Substitutions in an antibody Fv against a Phyllobacterium DUF982 protein

The target was a DUF982 domain-containing protein from Phyllobacterium: MRRLRFESVTVETRHVGRYRVIASVDAAADFLAHDWPTEKGPIHLRARIACLDALENALSADEAREAFIEAAKESGILIRDDR

The starting binder was this antibody Fv: VH: DVQLQESGPSLVKPSQTLSLTCSVTGDSKKTGDISWIRKFPGNRLEYMGYVEYNGDAFYNPSLKSRISITRDTSKNQYYLDLNSVTTEDTATYYCANLRLDYWGQGTLVTVSA VL: DIVLTQSPATLSVTPGNSVSLSCRASQSVGNYVHWYQQKSHESPRLLIKFASVLESGIPSRFSGSGSGTDFTLSINSVETEDFGMYFCQQIYSPPLTFGGGTKLEIK

Binder residues carry H: or L: for the heavy or light chain, numbered sequentially along each, while target residues have no prefix. Every structure here was computed, and every effect on binding is an estimate that has not been tested at the bench.

The site centered on one target helix and its flanking loops. Leu45 sat among H:Tyr50, H:Leu98, L:Pro94 and L:Leu96, and Ile49 lay against L:Phe50 and L:Ile91. Charges surrounded this hydrophobic patch. On one side, H:Asp33 paired with Arg48, and H:Glu52 with both Lys40 and Arg48. On the other, H:Arg99 and L:Lys49 paired with Asp53. L:Tyr32 and L:Tyr92 rested against Arg46.

1. The first mutant combined H:L98Q in CDR-H3 with L:K49E in the framework, and it ranked far lower than the starting design. H:Leu98 had packed against Leu45 and Arg48, while L:Lys49 had bridged to Asp53 and touched Ala58. The mutant could not be placed reliably on the target. A polar amide on the hydrophobic patch and an acid facing Asp53 were both plausible costs, but their shares could not be separated. The starting design remained the current lead.

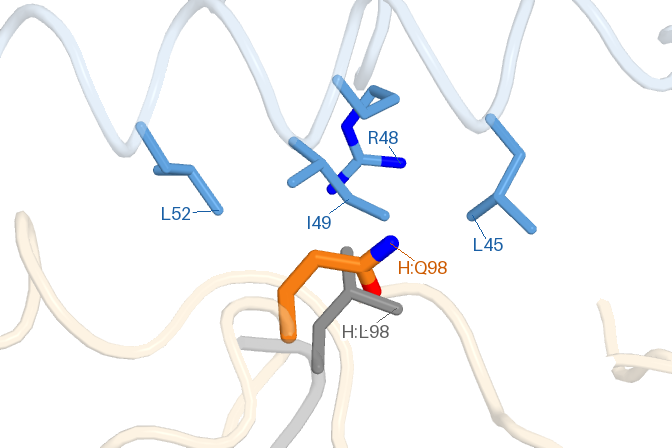
H:L98Q is shown with the old side chain in gray, the new one in orange, and target residues Leu45, Arg48, Ile49 and Leu52 in blue. In every panel, a dashed line is a polar contact in that particular model; the discussion ignores those that don't recur across predictions.

2. With H:E52N in CDR-H2, predicted binding was reduced. The glutamate had formed salt bridges with Lys40 and Arg48, which a shorter, neutral asparagine cannot do. Loss of charge was a likely cause, although no dependable model of the complex emerged to show it. The glutamate stayed.

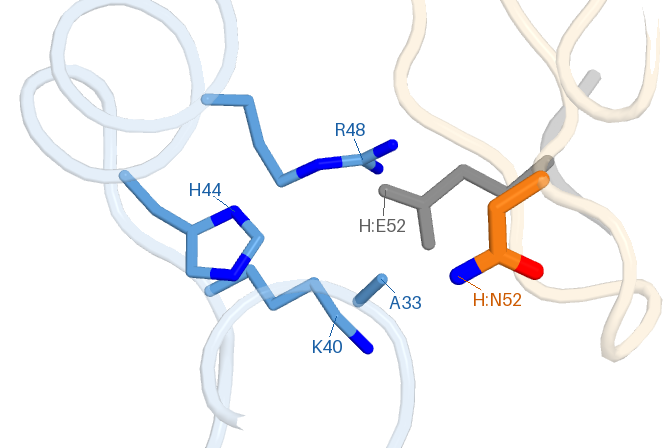
H:E52N is shown with target residues Ala33, Lys40, His44 and Arg48.

3. L:N31I, in CDR-L1, outperformed the current lead in silico and was carried forward. Asparagine had only grazed Leu59 and Glu63, and isoleucine did the same. A hydrophobic side chain may have suited the neighborhood of Leu59, but the contacts offered no clear explanation.

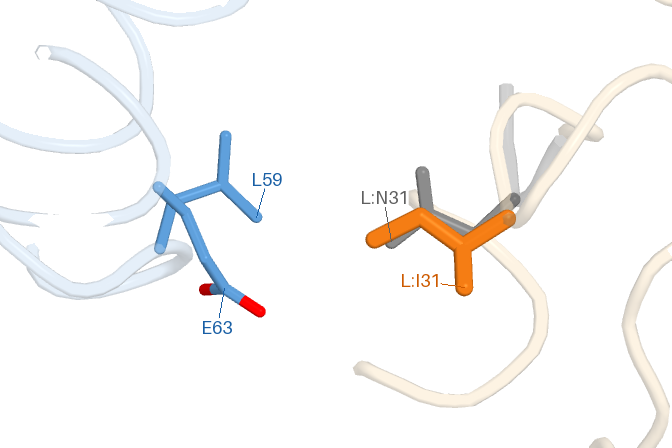
L:N31I appears beside target residues Leu59 and Glu63.

4. Next came H:N54E in CDR-H2 with L:S93T in CDR-L3, and the pair ranked higher. H:Asn54 had merely brushed Lys40, whereas the longer glutamate lay against His34 and hydrogen-bonded to it. At L:93, serine and threonine both made only marginal contact with Pro42. The His34 contact was the visible change, but neither substitution was tested alone, so the credit belonged to the pair. Both joined the current lead.

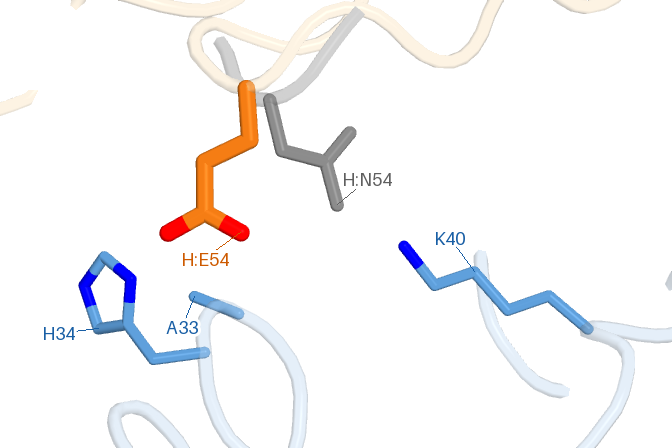
H:N54E is shown with target residues Ala33, His34 and Lys40.

5. The H:D33Y mutant, altered in CDR-H1, was expected to be a much weaker binder. The aspartate's salt bridge with Arg48 gave way to a tyrosine that hydrogen-bonded to His44 and packed against Leu45 and Arg48. Elsewhere, packing on Ile49 and Leu52 increased, but H:Glu52 lost its own bridge to Arg48, H:Glu54 its hydrogen bond to His34, and H:Phe58 its contact with Lys40. Apparently the extra packing could not repay stripping Arg48 of both acidic partners, and the aspartate was retained.

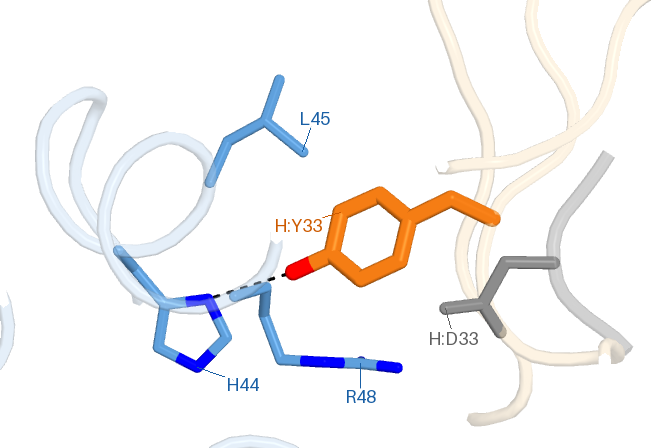
H:D33Y appears with target residues His44, Leu45 and Arg48.

6. Reversing a CDR-H2 charge with H:E54K left predicted binding essentially unchanged. In place of the glutamate's contacts with His34, lysine hydrogen-bonded to that residue's backbone and came close to the like charge of Arg14. This suggested that the position tolerated either charge. The current lead kept glutamate.

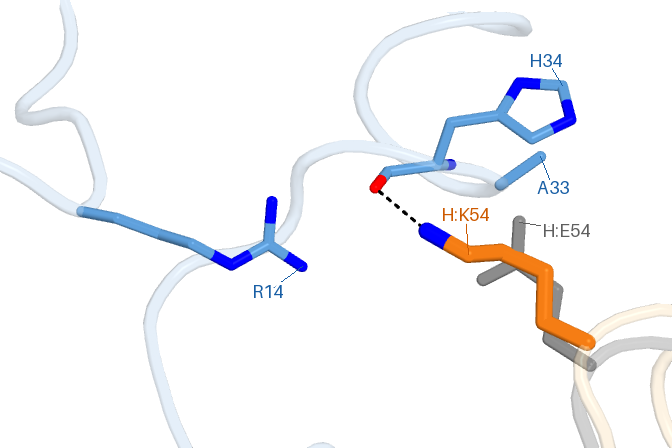
H:E54K is shown with target residues Arg14, Ala33 and His34.

7. L:L96V, in CDR-L3, underperformed by a wide margin in silico. Leucine had packed against Leu45, but valine, one carbon smaller, scarcely reached it, and L:Pro94 lost its Leu45 contact too. L:Phe50 and L:Ile91 gained packing on Ile49 without rescuing the mutant. Enclosing Leu45 seemed to require reach as well as hydrophobicity, and leucine stayed.

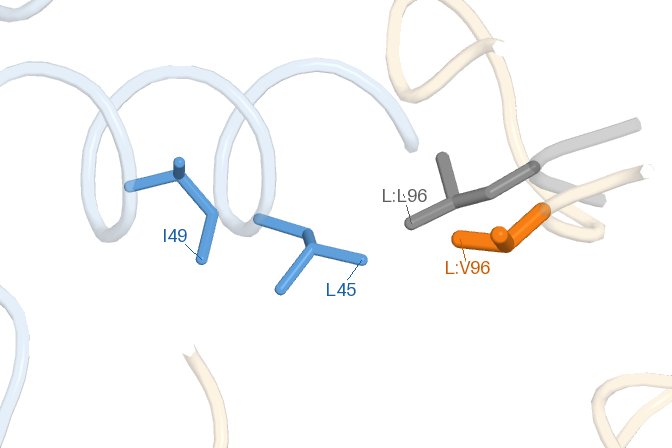
L:L96V appears beside target residues Leu45 and Ile49.

8. With L:Y32F in CDR-L1, predicted binding was sharply reduced. Both rings packed against Arg46, so the contacts did not account for the drop. The missing hydroxyl may have served a polar role that they did not capture. The current lead kept its tyrosine.

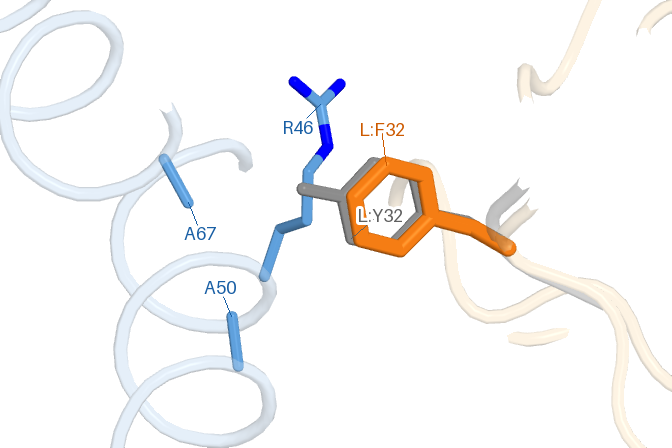
L:Y32F is shown with target residues Arg46, Ala50 and Ala67.

9. L:P94L, in CDR-L3, improved predicted binding. Leucine preserved the packing on Pro42 and Leu45 and added a hydrogen bond between its backbone and that of Pro42. Proline has no backbone NH to donate, so the gain may have come from the main chain as much as the side chain. L:Ile91 also gained contact with Ile49, while H:Phe58 slipped off Lys40 and L:Lys49 off Ala58. This mutant became the current lead.

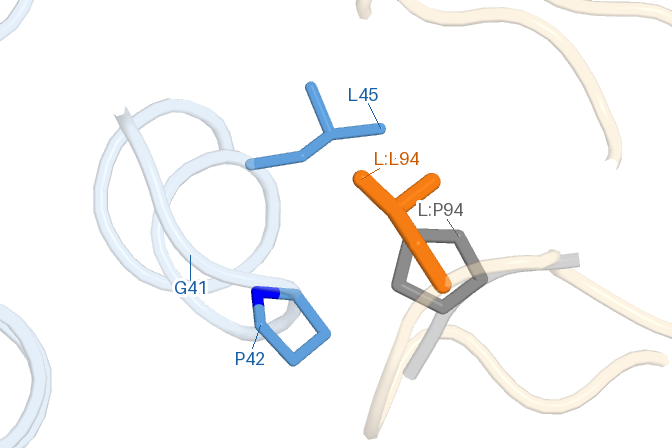
L:P94L appears with target residues Gly41, Pro42 and Leu45.

10. L:V53T, in CDR-L2, ranked about level with the current lead. Threonine, similar in shape to valine, still rested on Ala58 and added a hydrogen bond to its backbone, while L:Phe50 gained packing on Ile49. The new bond may simply have replaced one to water, for little net benefit. Valine was kept.

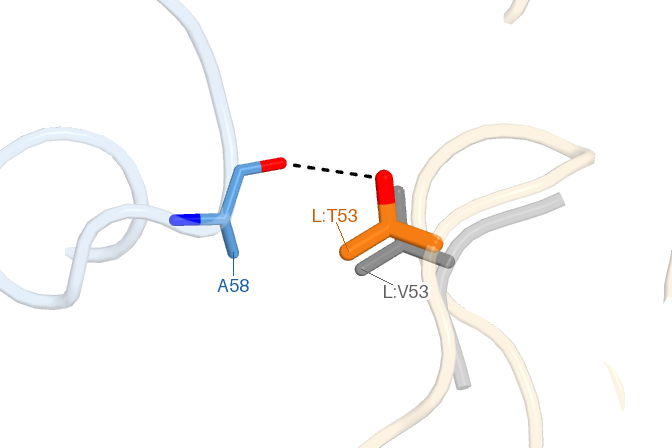
L:V53T is shown beside target residue Ala58.

11. Two CDR-H2 substitutions, H:E52D and H:F58Y, together made no appreciable difference to predicted binding. Glutamate had packed against Lys40 and bridged to both Lys40 and Arg48, but the shorter aspartate held only the Lys40 bridge. Neither ring at H:58 touched the target consistently. Nearby, H:Glu54 traded His34 for a salt bridge with Arg14, H:Tyr53 settled against His34, and H:Asp56 lost its bridge to Lys40. Set beside the earlier asparagine result, this suggested that charge mattered more than length at H:52. Neither substitution was adopted.

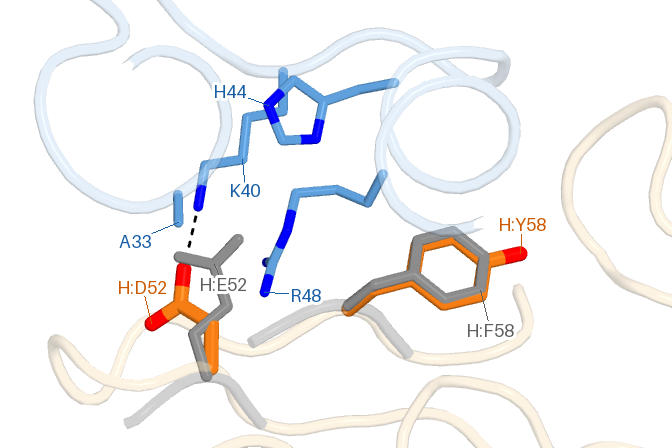
H:E52D and H:F58Y are shown with target residues Ala33, Lys40, His44 and Arg48.

12. H:E52D was then paired with H:L98I in CDR-H3, and the mutant performed on a par with the current lead in silico. Aspartate again bridged only to Lys40, with the same reshuffling of neighboring contacts. Isoleucine maintained leucine's packing on Leu45 and Arg48 and also reached Leu52. Another aliphatic side chain thus seemed acceptable at H:98, at least in this pairing, but the current lead stood.

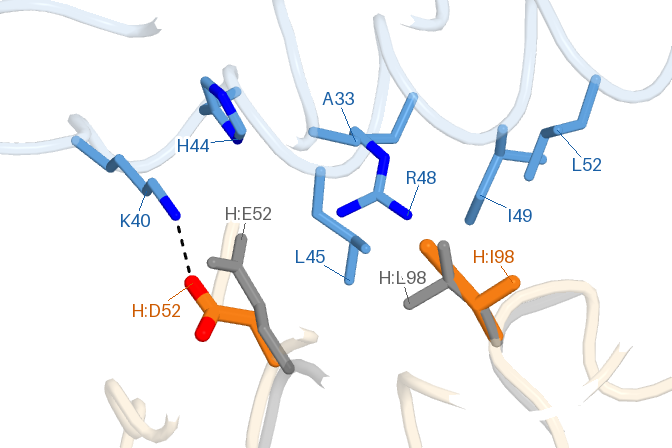
H:L98I and H:E52D appear with target residues including Lys40, Leu45, Arg48 and Leu52.

13. Combining the CDR-H2 reversion H:E54N with L:I91V in CDR-L3 left the ranking about the same. Asparagine gave up the His34 contacts and only skimmed Ala33 and Lys40, and H:Glu52 stopped packing against Lys40. Valine hardly reached Arg46 or Ile49, though L:Phe50 gained contact with Ile49, perhaps covering for the isoleucine. The result cast doubt on the His34 hydrogen bond as the source of the fourth mutant's gain. Neither substitution was carried forward.

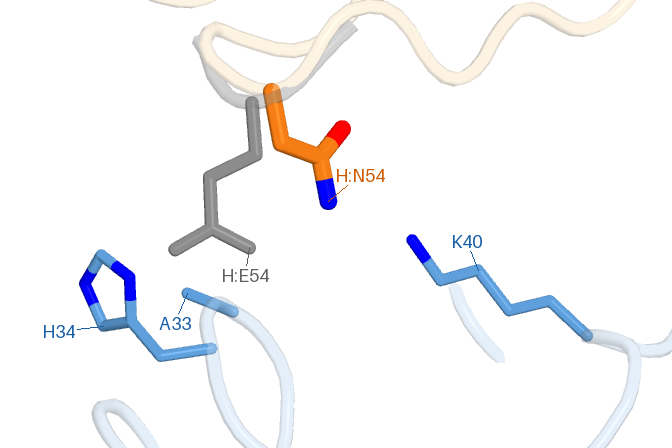
H:E54N is shown with target residues Ala33, His34 and Lys40.

14. The H:Y53E mutant, changed in CDR-H2, was expected to bind about as well as the current lead. Tyrosine had no persistent target contact, and glutamate only brushed His34. The position was probably too peripheral for even this large chemical change to register, and tyrosine remained.

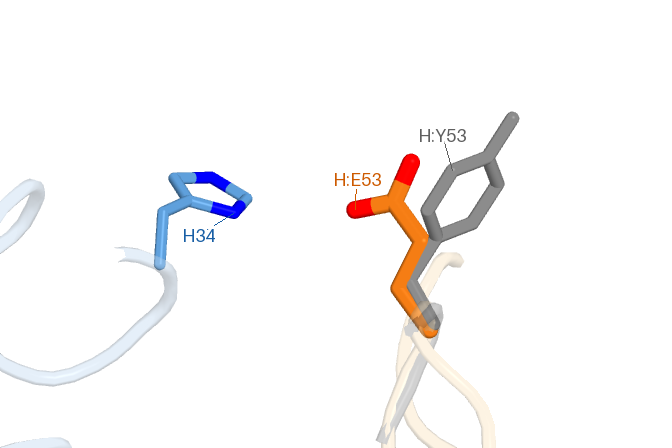
H:Y53E appears beside target residue His34.

15. After H:D56G, also in CDR-H2, predicted binding was much the same. Glycine removed the aspartate's salt bridge to Lys40, and H:Glu52 lost its bridge to Arg48. Both losses were plausibly tolerated because Lys40 still had H:Glu52 and Arg48 still had H:Asp33. The substitution was not kept.

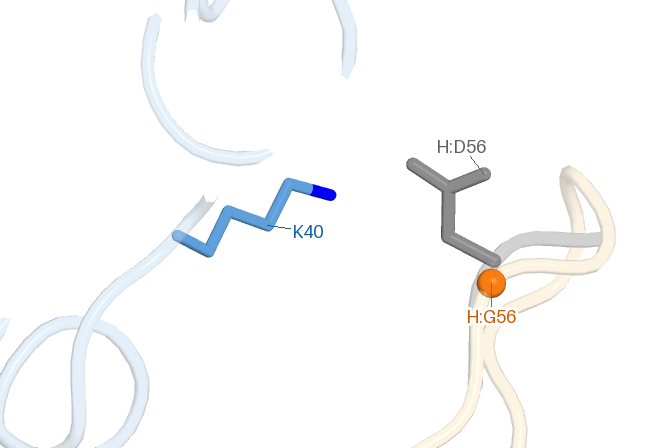
H:D56G is shown beside target residue Lys40.

The best design overall was the ninth mutant, carrying H:N54E, L:N31I, L:S93T and L:P94L. It ranked far higher than the start, and its interface was modeled with confidence.

Its sequence was: VH: DVQLQESGPSLVKPSQTLSLTCSVTGDSKKTGDISWIRKFPGNRLEYMGYVEYEGDAFYNPSLKSRISITRDTSKNQYYLDLNSVTTEDTATYYCANLRLDYWGQGTLVTVSA VL: DIVLTQSPATLSVTPGNSVSLSCRASQSVGIYVHWYQQKSHESPRLLIKFASVLESGIPSRFSGSGSGTDFTLSINSVETEDFGMYFCQQIYTLPLTFGGGTKLEIK

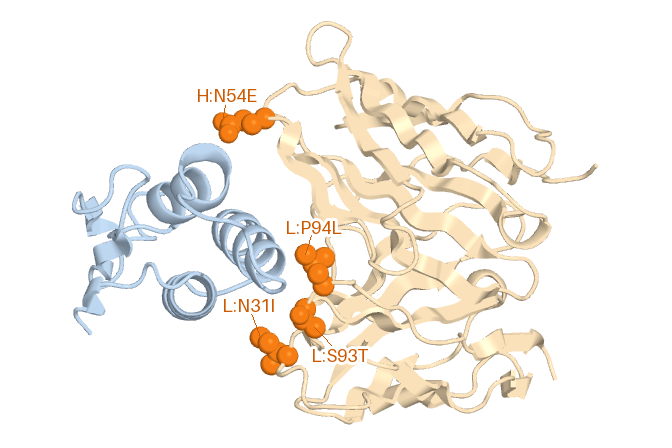
The whole final complex is shown with the target in pale blue, the binder in pale orange, and the side chains that differ from the start as orange spheres.

So what did this target want from a binder? The predictions favored a snug hydrophobic enclosure for Leu45, built from H:Tyr50, leucine at L:96, leucine or isoleucine at H:98, and a leucine at L:94 whose backbone could bond to Pro42. Around it they favored complementary charges, with aspartate at H:33 for Arg48 and an acid at H:52 for Lys40. The best design also kept H:Arg99 and L:Lys49 opposite Asp53, and L:Tyr92 on Arg46, although none was varied alone. Tyrosine was strongly preferred to phenylalanine at L:32, and isoleucine did better than asparagine at L:31, for reasons the contacts left open. Positions H:53, H:54, H:56 and L:53 were forgiving. The changes to avoid, on these predictions, were shortening L:Leu96, removing the hydroxyl of L:Tyr32, replacing the acids at H:33 or H:52 with neutral residues, and combining a polar H:98 with an acidic L:49.